Nanobody variants against a DUF6673 domain-containing protein

Target sequence: MQINGVTLNFSFFDPDFEEGKKAYLKELEEISKLGDTGTEPDAIRQQCDTVKHLFDVTFGEGTGEKVCGTGHDHLLCLEAYEALLNEQIRQCERYRAVKERLGMKGTE

Starting nanobody (VHH): EVQLVESGGGLVQPGRSLTLSCAASGFTIRGWYLGWYRQAPGKQRELVAAILVSSTYYADSVKGRFTISRDNAKNSIYLQMNSLRPEDTALYYCAAFDPYTLQRYWGQGTQVTVSS

This is the structural model for those sequences.
């Protein structure tokens, strides 16, 4: 996938992405606990740094700055975060659909 | 053990509203990919709405009428269905995707029937 012209290896069902996936999931779980921390300038900076950290642990050091820029543009960081979440949703649905077409069961 | 229990289905007239609930146990829904699917007789199961953290998805056929929401304190997700149509008649399933094991879990479903 690409975000802001940066090519990212986000392959949720690829075993070669296992380390990145584990780091992504751990950080995403921590982010989900924070909820909406508001729109004060310090809260915006923290939210942006959190999104950059998510990209760094997932794809490697420095990725967050490449995707989100060197500043704390809240719109840019939130758009990048949204793009990543939507890609996980898209991959999960593609995976379900192909397994269903091939007659492969999930769990339950 | 992961379990999902749907409730809130029923028979309603066209144009009315229903709220479906899905109570999860055996895991914390925070950070998991969850969704509502439906299956009408003779059709394949289709994704209706999904939620992952702050991101939501809606099928085109339900945009503007249906709303998915999450209550982490109750470990539950909801589907608010407004302006119901006969075409919304289906068995509605809650599903959760375990991102660590790559397994998907399904509830048993709740029937929604929209008829005059």
């Amino acid at each position: 996938m690409q975000i802001n012209g940066v090519t990212l290896n986000f392959s949720f069902f690829d075993p070669d992405f296992e380390e990145g996936k584990k780091a992504y999931l751990k950080e995403l779980e921590e982010i989900s606990k924070l909820g909406d921390t508001g729109t004060e300038p310090d809260a915006i900076r923290q939210q942006c740094d959190t999104v950059k950290h998510l990209f760094d642990v997932t794809f490697g050091e420095g990725t967050g700055e490449k995707v989100c820029g060197t500043g704390h543009d809240h719109l840019l960081c939130l758009e990048a975060y949204e793009a990543l979440l939507n890609e996980q949703i898209r991959q999960c649905e593609r995976y379900r659909a192909v397994k269903e077409r091939l007659g492969m069961k999930g769990t339950e | 053990e992961v379990q999902l229990v749907e409730s809130g289905g029923g028979l309603v007239q066209p144009g009315r509203s229903l709220t479906l609930s899905c109570a999860a146990s055996g895991f914390t829904i925070r950070g998991w990919y969850l969704g509502w699917y439906r299956q009408a007789p003779g059709k394949q199961r289709e994704l209706v709405a999904a939620i992952l953290v702050s991101s939501t998805y809606y099928a085109d056929s339900v945009k503007g009428r249906f709303t998915i929401s999450r209550d982490n304190a109750k470990n539950s997700i909801y589907l608010q269905m407004n302006s119901l149509r006969p075409e919304d008649t289906a068995l509605y399933y809650c599903a959760a995707f375990d991102p660590y094991t790559l397994q998907r879990y399904w509830g048993q479903g709740t029937q929604v029937t929209v008829s005059s």

The site on the target is mostly helical. One stretch presents L25, L28, E29 and S32, another presents L85, N86, Q88, I89, C92, E93 and R96, and a loop adds F12 and F13. The binder meets this surface with all three CDR loops and framework residues Y37, L47 and W106. Numbering is sequential along each chain.

Every structure and binding effect described here is predicted by computation, not measured. Each design makes its swaps in the parent, meaning the best binder so far.

1. Y33H with F97Y ranks far worse than the starting design. In the parent, binder Y33 in CDR1 lies against target I89, C92 and E93 and hydrogen-bonds to E93, while binder F97 in CDR3 meets target F13 and C92. The variant has no reliable pose, and this pair alone cannot show which swap is responsible.

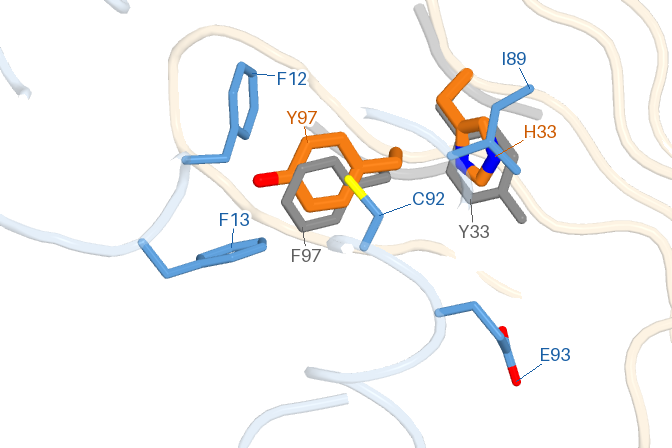
Y33H and F97Y, with old side chains gray, new ones orange, and target F12, F13, I89, C92 and E93 blue. In every panel, a dashed line is a polar contact in that particular model; the description keeps to bonds found in a majority of the models.

2. L52F with S55T, both in CDR2, scores far below the parent. Binder L52 normally rests on target L85, Q88 and I89, and binder S55 touches target L85 and hydrogen-bonds to N86. Both swaps add bulk, so crowding is plausible, but the variant cannot be placed with confidence.

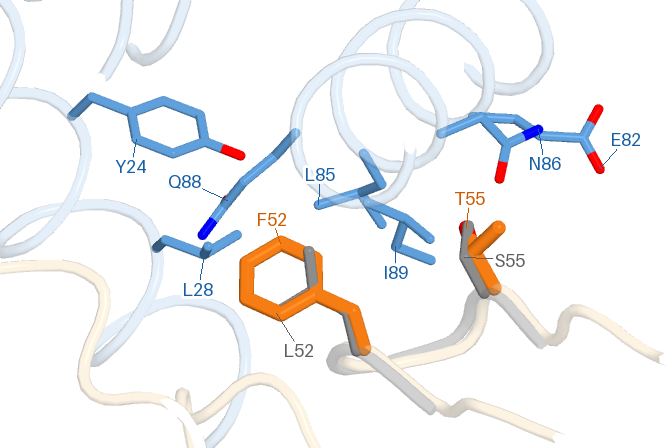
L52F and S55T laid onto the parent's pose, near target L85, N86, Q88 and I89.

3. Y33H alone is computed to be strongly unfavorable and leaves the pose uncertain, so it could account for design 1. The shorter, more polar histidine probably cannot match tyrosine's coverage of target I89 and C92 or its reach to E93.

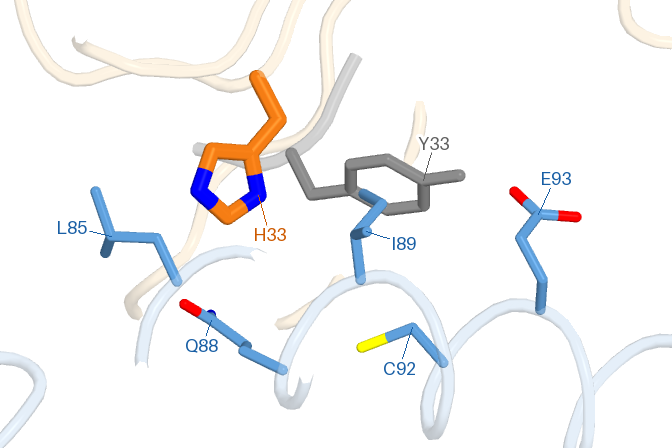
Y33H beside target I89, C92 and E93.

4. L52V with P99S is predicted to bind far worse, with no dependable pose. Valine shortens the side chain facing target L85, Q88 and I89. Serine replaces a rigid CDR3 proline that sits against target F12 and L25. Either could cost nonpolar contact.

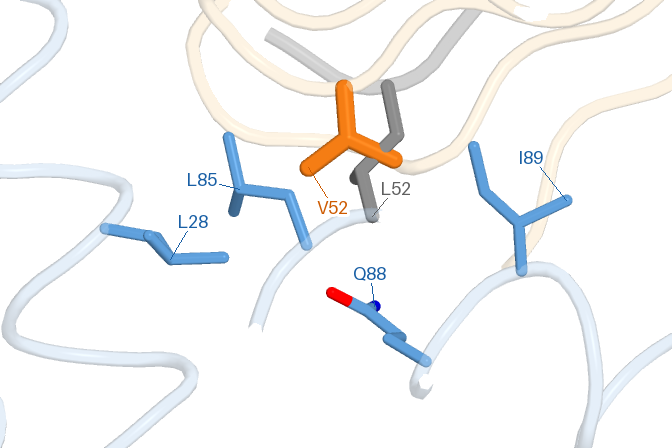
L52V beside target L28, L85, Q88 and I89.

5. G31L with Y100R ranks far worse. In the parent, binder G31 in CDR1 only grazes target S32, and binder Y100 in CDR3 leans on target L25. No trustworthy pose emerges, and the two effects are not separated here.

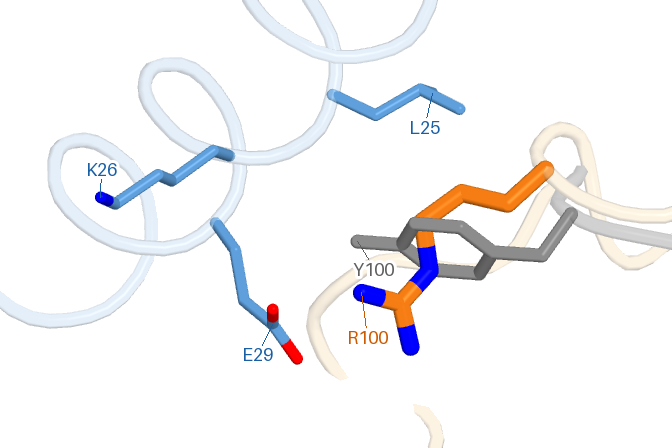
Y100R laid onto the parent's pose, near target L25, K26 and E29.

6. Y100R by itself also scores far below the parent, again without a settled pose. A flexible, charged side chain is probably a poor substitute for an aromatic ring against target L25. This swap is enough to explain design 5, leaving the effect of G31L open.

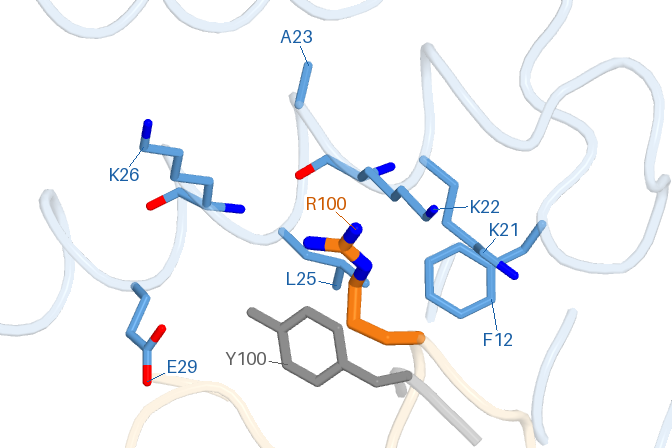
Y100R overlaid on the parent's pose, with target F12, K21, L25, K26 and E29.

7. Y100F is computed to be strongly unfavorable. Phenylalanine keeps the ring and drops only the hydroxyl, yet the binder can no longer be placed reliably. The parent's contact with target L25 does not explain so large a loss.

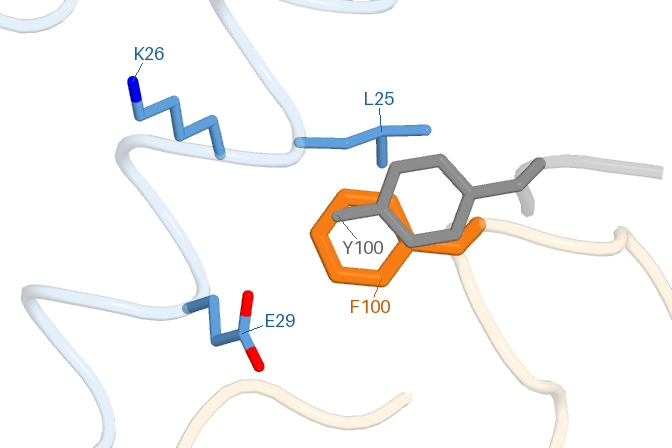
Y100F beside target L25, K26 and E29.

8. R104S ranks about level with the parent and is not kept. Binder R104 in CDR3 forms a salt bridge with target E93 and a hydrogen bond to the C92 backbone, but also lies against the like-charged target R96. Serine makes no lasting contact. Binder F97 shifts from target F13 and C92 to R96, and binder P99 loses target F12. Relief from charge repulsion may offset the lost interactions.

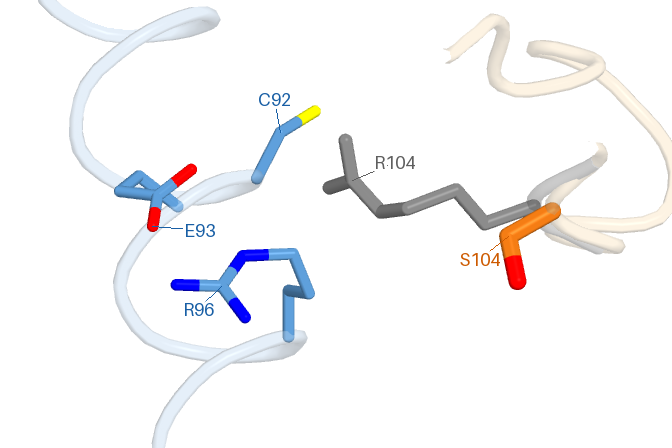
R104S beside target C92, E93 and R96.

9. L52M is predicted to bind far worse, and its pose is unresolved. Methionine is nonpolar and close to leucine in size, but unbranched and more flexible. This suggests that the patch at target L85, Q88 and I89 selects for leucine's shape.

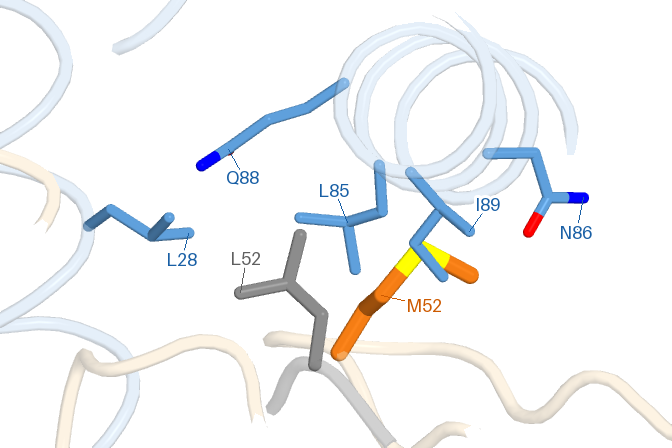
L52M laid onto the parent's pose, near target L85, Q88 and I89.

10. S55G with P99V scores far below the parent and yields no convincing pose. Glycine removes the side chain that meets target L85 and N86, and valine replaces the ring against target F12 and L25. Both could loosen their loops, though neither is isolated.

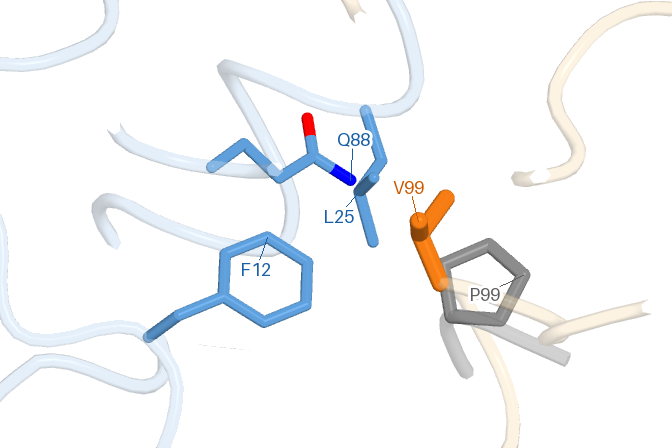
P99V overlaid on the parent's pose, with target F12, L25 and Q88.

11. S55A ranks better and becomes the parent. Alanine keeps the contact with target L85 and gives up the hydrogen bond to target N86. A hydroxyl must shed water to bond at an interface, so a plain methyl group may be the better bargain beside a leucine.

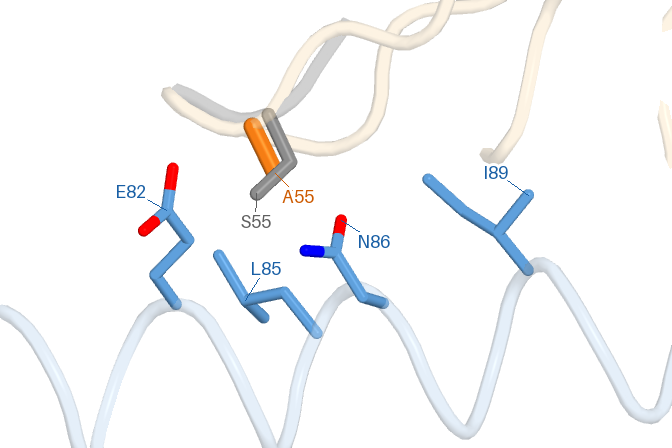
S55A beside target E82, L85, N86 and I89.

12. G31L is computed to be favorable and is carried forward with S55A. Where glycine only brushes target E29 and S32, leucine packs against target L28 and E29, probably filling unused space. Binder L102 also picks up contact with target F12 relative to the parent. The loss in design 5 therefore most likely comes from Y100R.

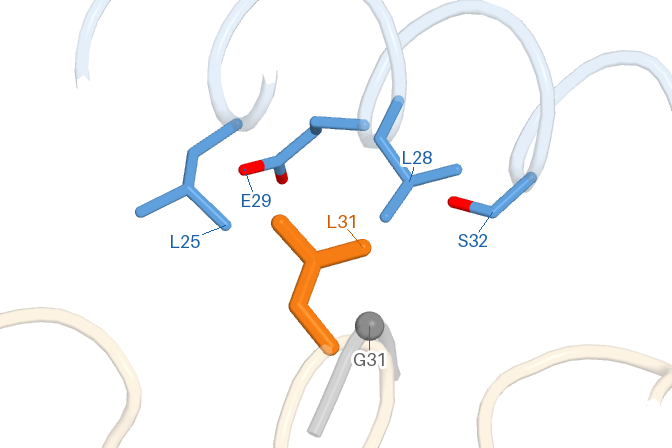
G31L beside target L25, L28, E29 and S32.

13. F97M with R104F scores above the parent, and both swaps are kept. Binder M97 retains the contacts with target F13 and C92. Binder F104 gives up arginine's bonds to target C92 and E93 but lies against target R96 without repelling it, and aromatic rings generally pair well with arginine. Binder Y33 also loses its hydrogen bond and packing with target E93. The gain cannot be assigned to either swap alone.

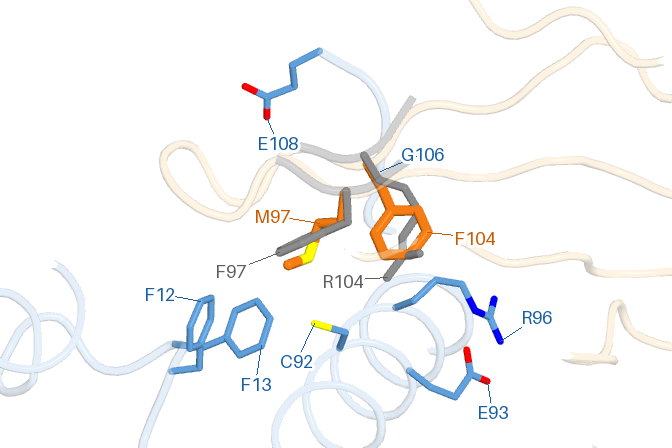
F97M and R104F among target F13, C92, E93 and R96.

14. A55D ranks far worse than this new parent. Aspartate trades the contact with target L85 for a salt bridge to target R90, and the pose shifts. Binder L52 and V53 gain contacts around target L85 and N86, but binder R30 loses target S32, and binder L31 leaves target L28 and E29. The new charge pair apparently comes at the expense of CDR1 packing.

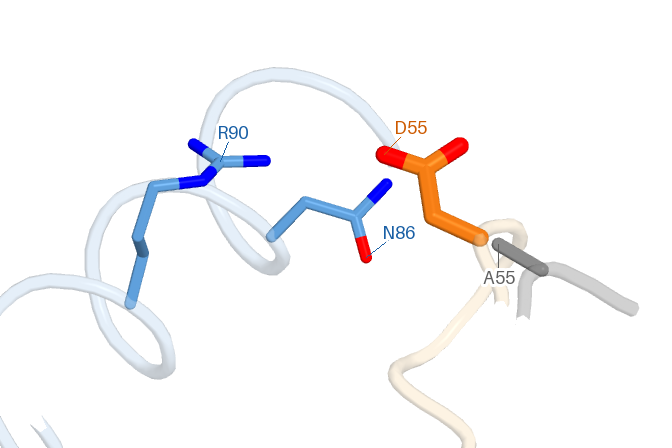
A55D with target N86 and R90, the parent laid onto the new pose.

15. V53G with A55S is predicted to bind far worse. Binder V53 in CDR2 sits against target L28 and S32, whereas glycine holds no stable contact. Binder S55 touches target L85 and restores the hydrogen bond to N86. Design 11 suggests that serine is a cost, and the missing valine probably adds to it.

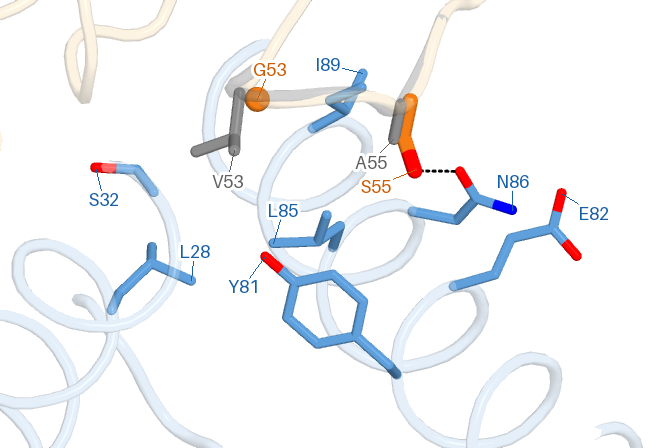
V53G and A55S near target L28, S32, L85 and N86.

16. L31N with Y100N scores below the parent. Binder N31 still touches target E29 and hydrogen-bonds to it and to S32, but loses target L28. Binder N100 only skims target K21 and L25, where tyrosine rests on L25. The added hydrogen bonds seem not to repay the lost packing, though each swap's share is unknown.

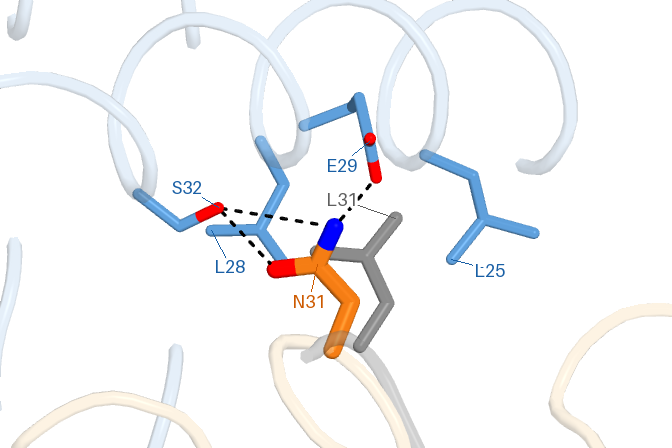
L31N beside target L25, L28, E29 and S32.

17. L102T ranks about the same, so the parent stays. Binder L102 in CDR3 contacts target F12 and F13, and threonine keeps only F13. Reaching target F12 from this position appears to matter little.

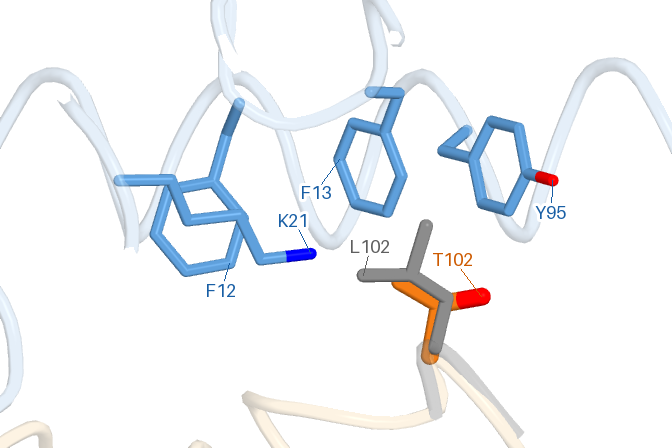
L102T beside target F12, F13, K21 and Y95.

The best of the series is design 13, which carries G31L, S55A, F97M and R104F. It ranks far better than the start, and its interface is predicted with confidence.

Final sequence: EVQLVESGGGLVQPGRSLTLSCAASGFTIRLWYLGWYRQAPGKQRELVAAILVSATYYADSVKGRFTISRDNAKNSIYLQMNSLRPEDTALYYCAAMDPYTLQFYWGQGTQVTVSS

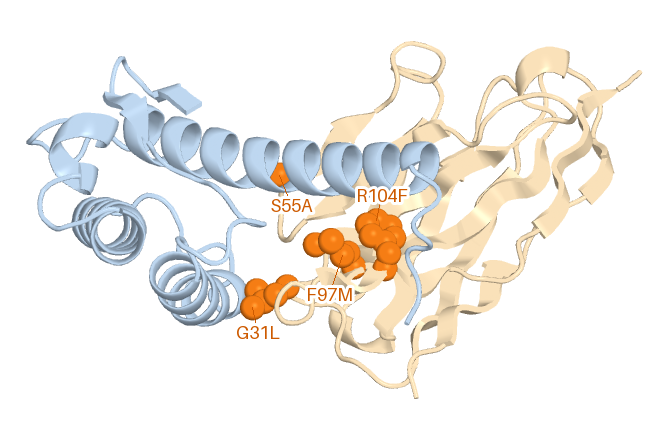
The final complex, with the target pale blue, the binder pale orange, and the side chains changed by G31L, S55A, F97M and R104F as orange spheres.

Against this target, the predictions favor closely fitted, largely nonpolar packing. The clearest preferences are for binder Y33 over target I89 and C92, binder L52 on target L85, Q88 and I89, and binder Y100 on target L25. Every single swap tried at these positions ranks far worse, even the conservative L52M and Y100F. Binder position 31 favors a leucine reaching target L28, and position 55 a small, nonpolar alanine beside target L85.

In CDR3, binder M97 against target F13 and C92 and binder F104 against target R96 are favored as a pair, while binder position 102 accepts leucine or threonine. Binder V53 and P99 look worth keeping, although they are changed only in double swaps. The predictions disfavor aspartate at binder position 55 and, more broadly, giving up packing for polar bonds: the designs that gain a hydrogen bond or salt bridge at binder position 31 or 55 all score below their parent.